The starting design is an 80-residue minibinder that lays its third helix across a mostly helical face of a bacterial monooxygenase. Structures and outcomes alike are computed here: a model's assessment of the interface settles each comparison, and nothing is measured in the lab.

Target sequence: MPARMLQLNFKFNVSRADYEDAVSPLASDFAVVPGLRWKIWLMNDRESEAGGLYLFDDEASLTAYLEGPLASGVANHPALSDMSAKQFDVMDELTAITRGPVG

Starting binder sequence: LREKAKKVFKKYLDDFSGIFDKFYKDHPELTEKDKEKLLEIAYGIIEDLILKGLPKKQLLHDFEIQFKIYFSFFIVKKRR

Predicted complex (target, then binder):
């Protein structure tokens, strides 16, 4: 079953410090998302931009996450805007050559 | 839809009260006005969940996660 990656990006309308403080308590909730292998939390405060790279066991687990309460809460939150969510297969052989995380 | 959300809130009042107590217990700075605002947010979350037709257990689970997101931002904005 091929791993599936979610690339999520959005703008936030609070300070970087406020964003970090607000989302830090969610890390434990993400840690137990079924089928989520890892999430890399992304921040570009120059553009008031944040997001994540999520590696899922398969497309089914990624779809279940998108339909679940964490994704819904983030997508609808008024502090966030300009949501971009893209899904990708992982090119396993090339990723391994450059030592990308696959597990 | 709001009236339906209020009926669900009343139907499961003990469950929702327990969830609010969990979040409010470490935040004595929250005023009654703050809690009124948070209740309006809670109704909005319940409205969204009603549209999914979830059973009680899942509705309360999903509510708590979504409320946590709103609550976290609310607390941070109140402090700064």
């Amino acid at each position: 079953m091929p791993a599936r990656m979610l690339q999520l990006n959005f703008k936030f309308n609070v300070s970087r410090a406020d964003y970090e403080d607000a989302v830090s308590p969610l890390a434990s909730d993400f840690a137990v998302v079924p089928g989520l292998r890892w999430k890399i939390w992304l921040m570009n405060d120059r553009e008031s931009e944040a997001g994540g790279l999520y590696l899922f066991d398969d497309e089914a687990s990624l779809t279940a996450y998108l339909e679940g309460p964490l994704a819904s809460g983030v997508a609808n939150h008024p502090a966030l805007s300009d949501m971009s969510a893209k899904q990708f297969d992982v090119m396993d052989e090339l990723t391994a050559i450059t030592r990308g995380p696959v597990g | 839809l709001r009236e339906k959300a209020k009926k669900v809130f009343k139907k499961y009042l003990d469950d929702f009260s327990g969830i609010f107590d969990k979040f409010y217990k470490d935040h004595p700075e929250l005023t009654e006005k703050d809690k009124e605002k948070l209740l309006e947010i809670a109704y909005g979350i319940i409205e969204d969940l009603i549209l999914k037709g979830l059973p009680k257990k899942q509705l309360l689970h999903d509510f708590e996660i979504q409320f946590k997101i709103y609550f976290s931002f609310f607390i941070v904005k109140k402090r700064r």

Target residues are always labelled as such, and all others belong to the binder. In the middle of the interface, I65 rests on target P69 and L70, I69 on target L26, L70 and G73, and F73 among target Y19, A22, V23, H77 and A79. Polar contacts flank this hydrophobic stripe. K68 forms a salt bridge with target D29, Y70 hydrogen-bonds to the backbone of target N76, and the terminal R80 pairs with target D18 and D21. Each candidate is made from, and compared with, the best design so far, called the incumbent.

## Candidate 1: positions 62 and 65

With D62->V and I65->Y, the design is predicted to bind far worse. Both original residues lie against target P69, and I65 also reaches target L70. The model cannot place the mutant with confidence, so its contacts are unknown. Tyrosine may be too bulky for the isoleucine's spot, though the loss of aspartate could also contribute.

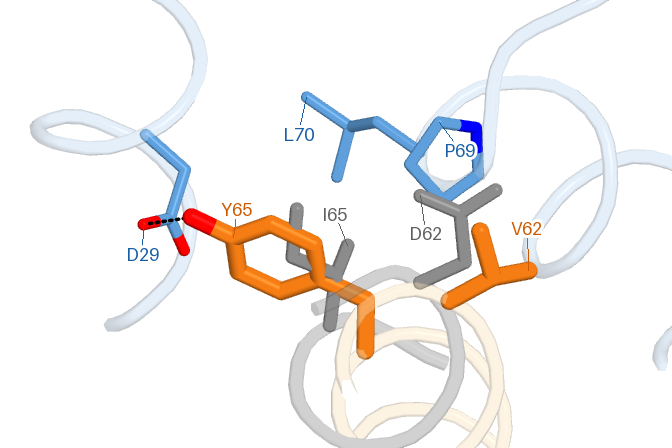
I65->Y and D62->V near target D29, P69 and L70, with old side chains in gray, new ones in orange and target residues in blue. The close-ups each come from a single predicted structure, whose polar contacts are dashed; the text follows the consensus of the predictions, so the two can differ.

## Candidate 2: positions 73, 76 and 80

Combining F73->I, V76->M and R80->A lowers predicted affinity. In the incumbent, F73 fills a largely hydrophobic site, V76 covers target D18, D21 and A22, and R80 offers a positive charge to those acidic residues. No reliable pose emerges for the candidate. Losing the ring or the salt bridges could explain the decline, but their effects cannot be separated from the methionine's.

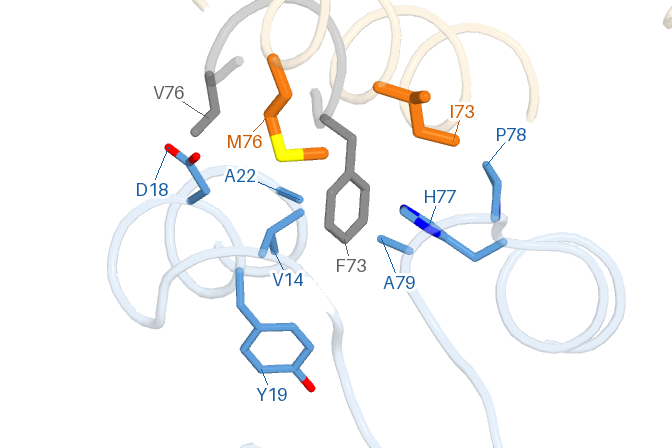
F73->I and V76->M with target V14, D18, Y19, A22, H77, P78 and A79.

## Candidate 3: position 73

On its own, F73->R is predicted to be very harmful. The phenyl ring spans from target Y19, A22 and V23 on a helix to target H77 and A79 on a loop, and with arginine the binding mode becomes uncertain. A charged group is costly to strip of water, and this site probably offers it little in return.

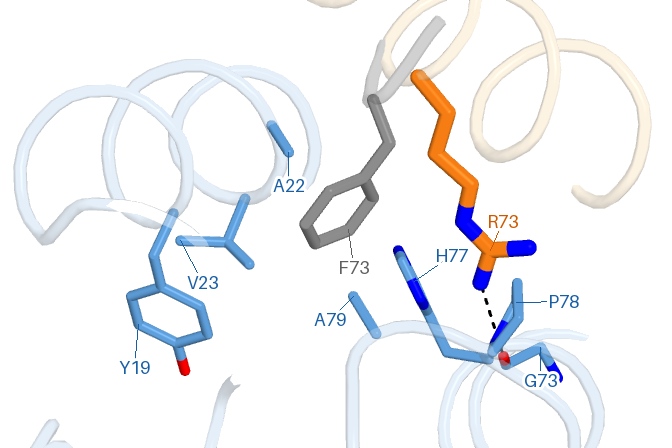
F73->R among target Y19, A22, V23, H77 and A79.

## Candidate 4: positions 68 and 69

The pair K68->F and I69->N underperforms by a wide margin in silico. Besides pairing with target D29, K68 hydrogen-bonds to the backbone of target P25, and a phenyl side chain can do neither. Asparagine puts a polar amide where I69 meets target L26 and L70. Either mismatch might explain why the model finds no convincing placement.

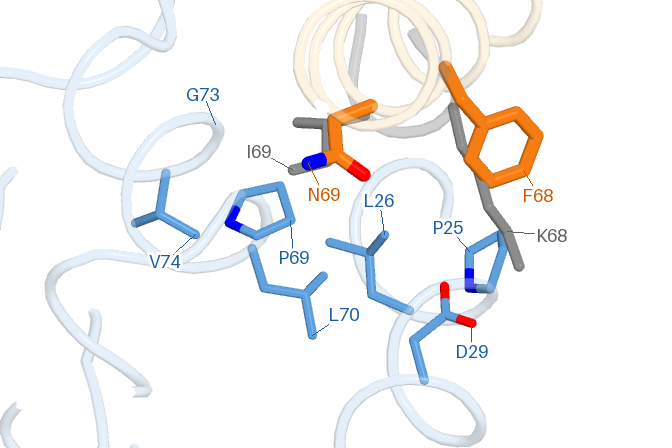
I69->N and K68->F beside target P25, L26, D29, L70 and G73.

## Candidate 5: positions 68 and 80

After K68->L and R80->N, predicted affinity falls. L68 still leans on target P25 and L26 but lacks lysine's hydrogen bond and salt bridge. N80 only grazes target D18, and although R79 takes over the pairing with target D21, that does not make up the difference. The acidic edges of the site seem to favor positively charged partners.

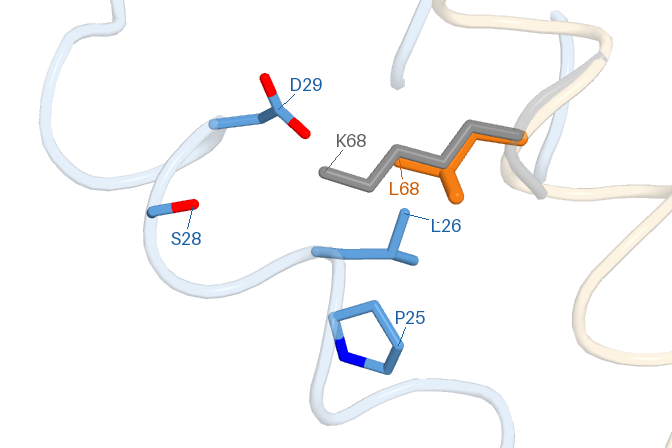
K68->L next to target P25, L26, S28 and D29.

## Candidate 6: positions 65 and 73

I65->W together with F73->H makes the design much less likely to bind, by the model. Tryptophan brings a large double ring to the spot on target P69 and L70, while histidine offers a smaller, more polar ring to the site around target A22 and V23. With no trustworthy pose, crowding and lost hydrophobic contact remain only plausible explanations.

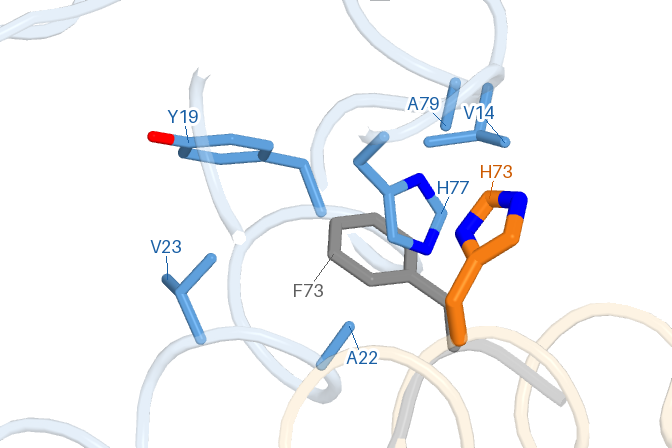
F73->H, with the variant laid onto the earlier design's pose, among target V14, Y19, A22, V23, H77 and A79.

## Candidate 7: position 61

The H61->F mutant outperforms the incumbent in silico. Position 61 lies on the third helix, but neither side chain makes steady contact with the target, so the contacts do not explain the gain. An effect on the binder's own packing is one possibility. This candidate becomes the incumbent, and F61 is carried forward.

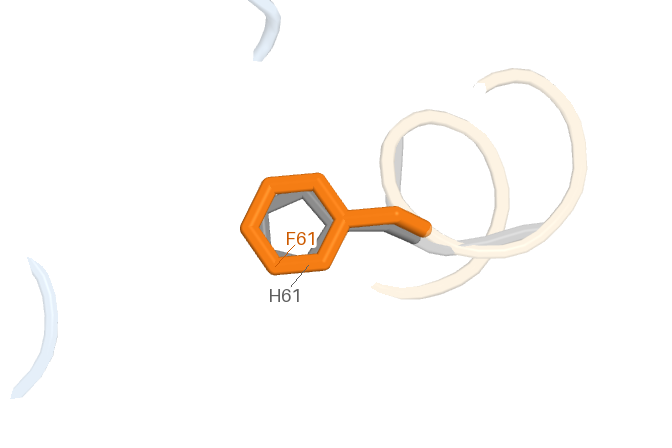
H61->F, with no target residue close enough to be drawn.

## Candidate 8: positions 65 and 68

With I65->K and K68->E, predicted affinity drops steeply. One mutation puts a charge where isoleucine covers the nonpolar target P69 and L70. The other reverses the charge facing target D29, presumably turning attraction into repulsion. Both look unfavorable, but the modelled complex is too uncertain to show what either new side chain does.

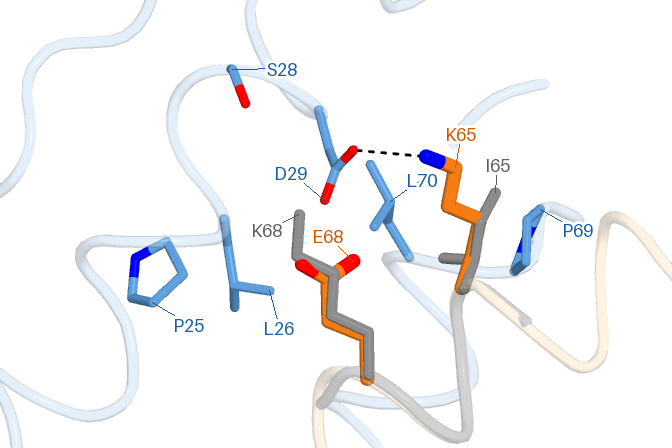
K68->E and I65->K with target P25, L26, S28, D29, P69 and L70.

## Candidate 9: position 48

D48->F is predicted to be harmless, leaving the design about level with the incumbent. From the second helix, the aspartate just brushes target N76, whereas phenylalanine settles against target S72. A new contact need not bring a gain, and a small polar serine may offer a ring little to bury. The incumbent stays as it is.

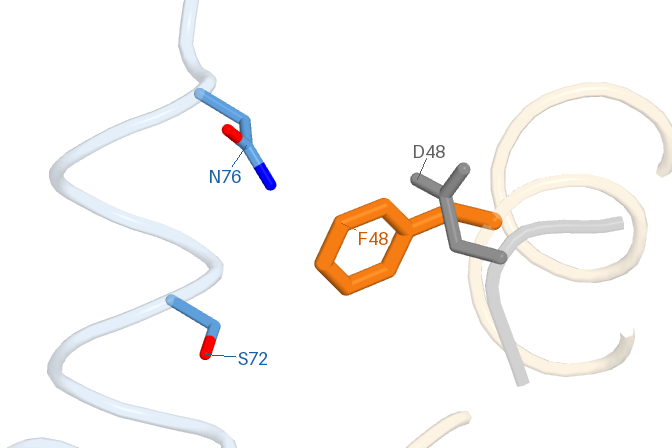
D48->F beside target S72 and N76.

## Candidate 10: positions 48 and 66

When D48->F is joined by Q66->I, the design is predicted to bind better. F48 again meets target S72, and I66 lies on target P69 and G73, as the glutamine does in the incumbent. A hydrophobic side chain plausibly suits this proline and glycine surface better than an amide. Since D48->F alone changes little, the gain points to Q66->I, by itself or in concert with F48. Both enter the new incumbent.

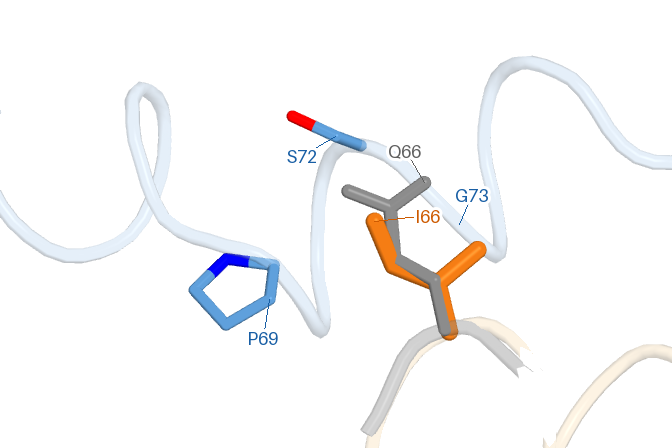
Q66->I against target P69, S72 and G73.

## Candidate 11: positions 53, 59 and 72

Adding G53->K, L59->F and S72->N raises predicted affinity. N72 keeps serine's contact with target A22 and adds a hydrogen bond to that residue's backbone, probably thanks to its longer reach. Position 53, in a loop, and position 59, on the third helix, have no stable target contact before or after. The hydrogen bond is an appealing explanation, but no variant isolates it. All three mutations are carried forward.

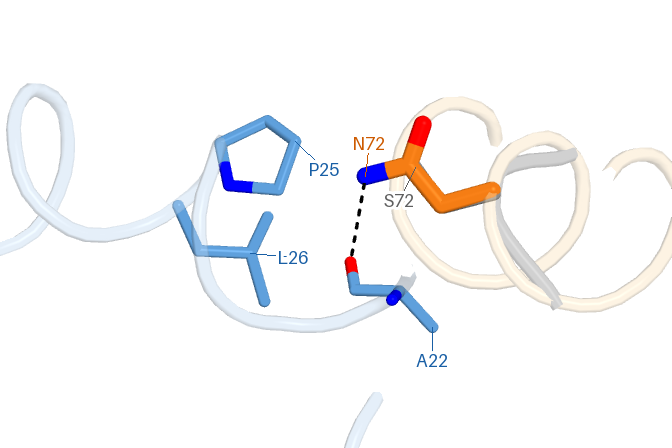
Binder S72->N near target A22, P25 and L26.

## Candidate 12: positions 72 and 73

A design carrying N72->I and F73->Y underperforms in silico. I72 touches target A22 and P25 but gives up the backbone hydrogen bond. Y73 leaves target A22 and V23 and sits only on the loop, at target H77, P78 and A79. Elsewhere, I66 parts from target G73 and K68 stops resting against target P25, which suggests that the pair shifts how the helix sits.

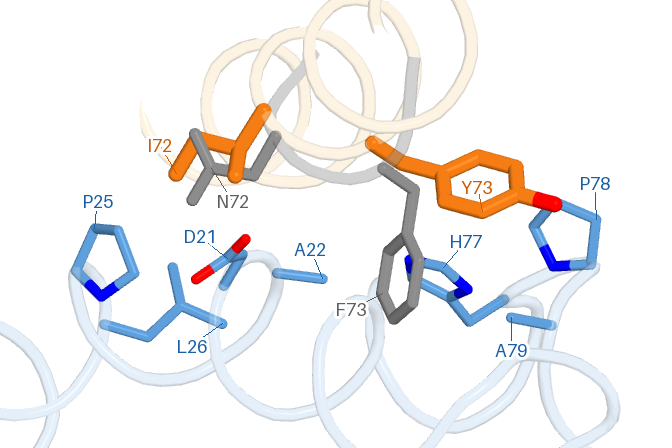
F73->Y and N72->I with target D21, A22, P25, L26, H77, P78 and A79.

## Candidate 13: positions 52 and 68

Together, K52->N and K68->M are predicted to be harmful. In the incumbent, K52 reaches from the second helix to hydrogen-bond with the backbone of target E67, while the shorter asparagine makes no lasting contact. M68 keeps only the contact with target L26, losing those with target P25 and D29. Methionine resembles lysine in length, so the missing amino groups at these positions are a likely cause.

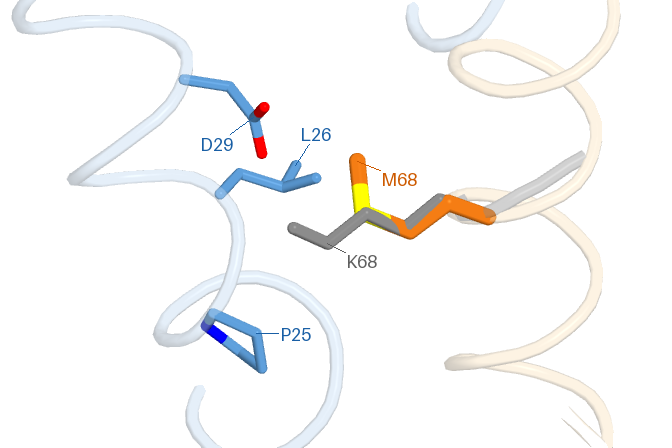
K68->M beside target P25, L26 and D29.

## Candidate 14: position 65

The single mutation I65->F sharply reduces predicted affinity. Phenylalanine retains contact with target P69 but loses target L70, and nearby K68 loses both its packing and its hydrogen bond at target P25. Hydrophobicity alone appears insufficient: a rigid ring may displace the helix where a compact, branched chain fits. That reading agrees with the earlier candidates carrying tyrosine or tryptophan here.

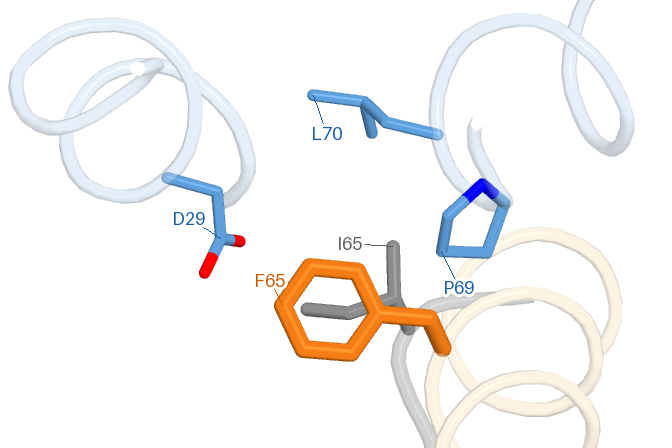
I65->F near target D29, P69 and L70.

## Candidate 15: position 69

By the model, I69->S leaves the design far less likely to bind. Isoleucine nestles against target L26, L70 and G73, while serine only skims target L26, G73 and H77. New contacts appear farther along, between F73 and target Y19 and between K77 and target V14. They apparently cannot repay the loss of hydrophobic bulk at the center of the interface.

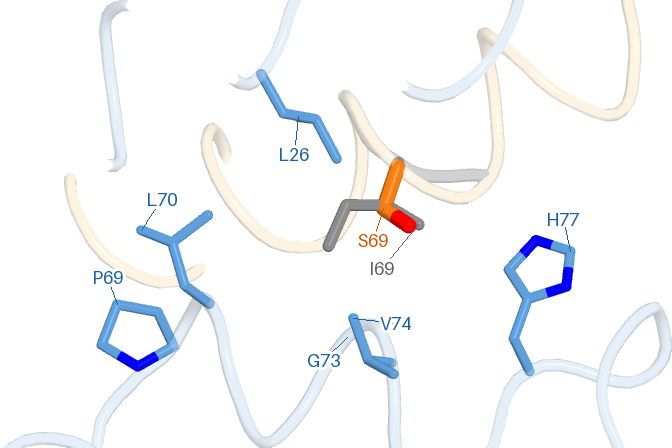
I69->S among target L26, P69, L70, G73, V74 and H77.

## Candidate 16: positions 68 and 73

The K68->L and F73->V double mutant is predicted to bind much worse. Leucine cannot reproduce lysine's polar bonds to target P25 and D29, and valine is probably too short to span the gap from target A22 and V23 to target H77 and A79. These are inferences from the incumbent's contacts, since the candidate has no dependable docked structure.

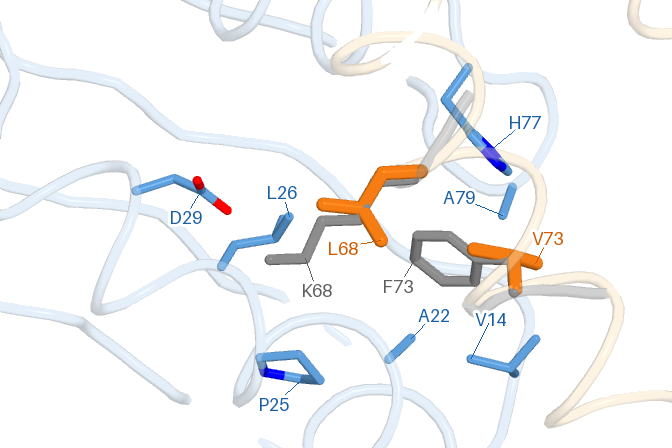
F73->V and K68->L with target V14, A22, P25, L26, D29, H77 and A79.

## Candidate 17: positions 52 and 68

Under K52->L and K68->R, computed affinity declines. Arginine preserves the salt bridge to target D29 and the contact with target L26, but it neither packs against target P25 nor bonds to its backbone. L52 loses the hydrogen bond to target E67. Lysine's shape may therefore matter along with its charge at position 68, although the change at 52 could also account for the result.

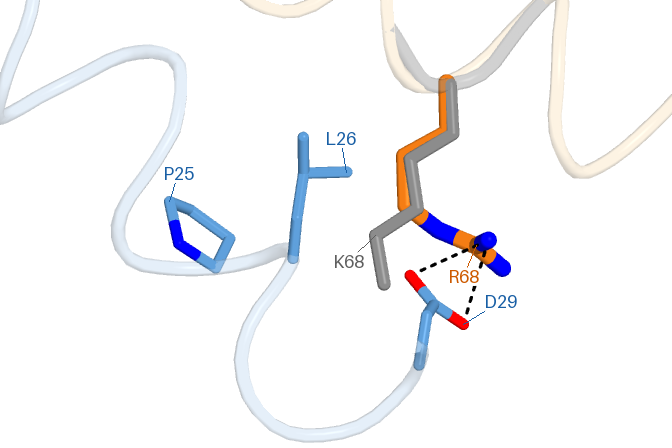
K68->R next to target P25, L26 and D29.

## Candidate 18: position 70

Y70->S underperforms heavily in silico. Tyrosine lays its ring against target H77 and P78 and hydrogen-bonds to the backbone of target N76. Serine also has a hydroxyl, yet manages only a glancing contact with target H77. The ring likely serves both as a packing surface and as a spacer that delivers the hydroxyl to its partner.

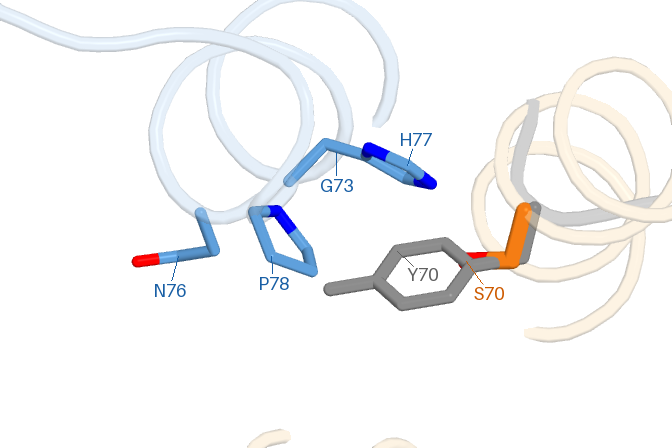
Y70->S beside target G73, N76, H77 and P78.

## Candidate 19: positions 72 and 73

Pairing N72->M with F73->L is predicted to be strongly harmful. M72 lies on target A22 and P25 without asparagine's hydrogen bond. L73 holds on to target H77 and A79 but no longer reaches target A22 and V23, and an added contact between I69 and target H77 does not compensate. Both new residues are hydrophobic, so the problem seems to be shape, the missing bond or both.

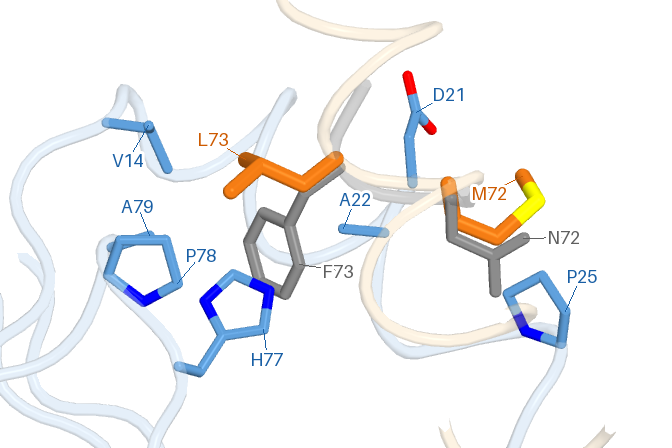
F73->L and N72->M with target V14, D21, A22, P25, H77, P78 and A79.

## The resulting design

The best design overall is candidate 11, which is predicted to bind far better than the start and has a confidently modelled interface. It carries D48->F, G53->K, L59->F, H61->F, Q66->I and S72->N.

Final binder sequence: LREKAKKVFKKYLDDFSGIFDKFYKDHPELTEKDKEKLLEIAYGIIEFLILKKLPKKQFLFDFEIIFKIYFNFFIVKKRR

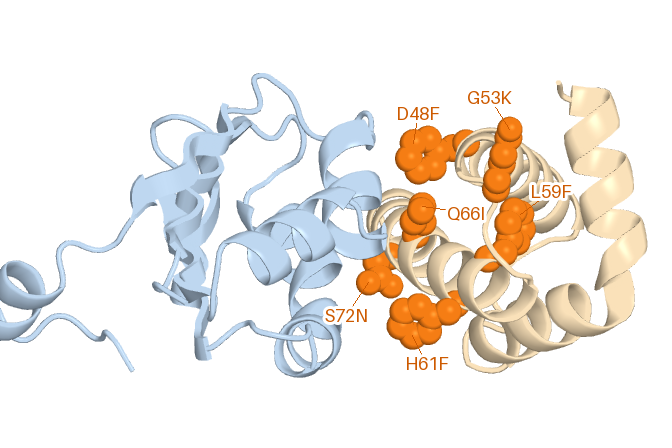
The whole final complex, with the target in pale blue, the binder in pale orange and the side chains that differ from the start as orange spheres.

Against this target, the predictions favor a helix with a closely fitted hydrophobic face. That means branched isoleucines at 65 and 69 over target L26, P69 and L70, phenylalanine at 73 spanning from target A22 and V23 to target H77 and A79, and tyrosine at 70 reaching the backbone of target N76. A single mutation at each of these positions is enough for a large predicted loss.

Around that core, the model prefers lysine at 68 for target D29 and the backbone of target P25, asparagine at 72 for the backbone of target A22, lysine at 52 for the backbone of target E67, and arginine at 80 near target D18. These preferences come from combined mutations, so each is less certain. Isoleucine at 66 is favored alongside phenylalanine at 48, and phenylalanine at 61 is predicted to help without steadily touching the target.

The predictions argue against aromatic rings at 65, small or charged residues in the hydrophobic core, replacing the phenyl ring at 73, and trading the surrounding hydrogen bonds and salt bridges for nonpolar contact alone.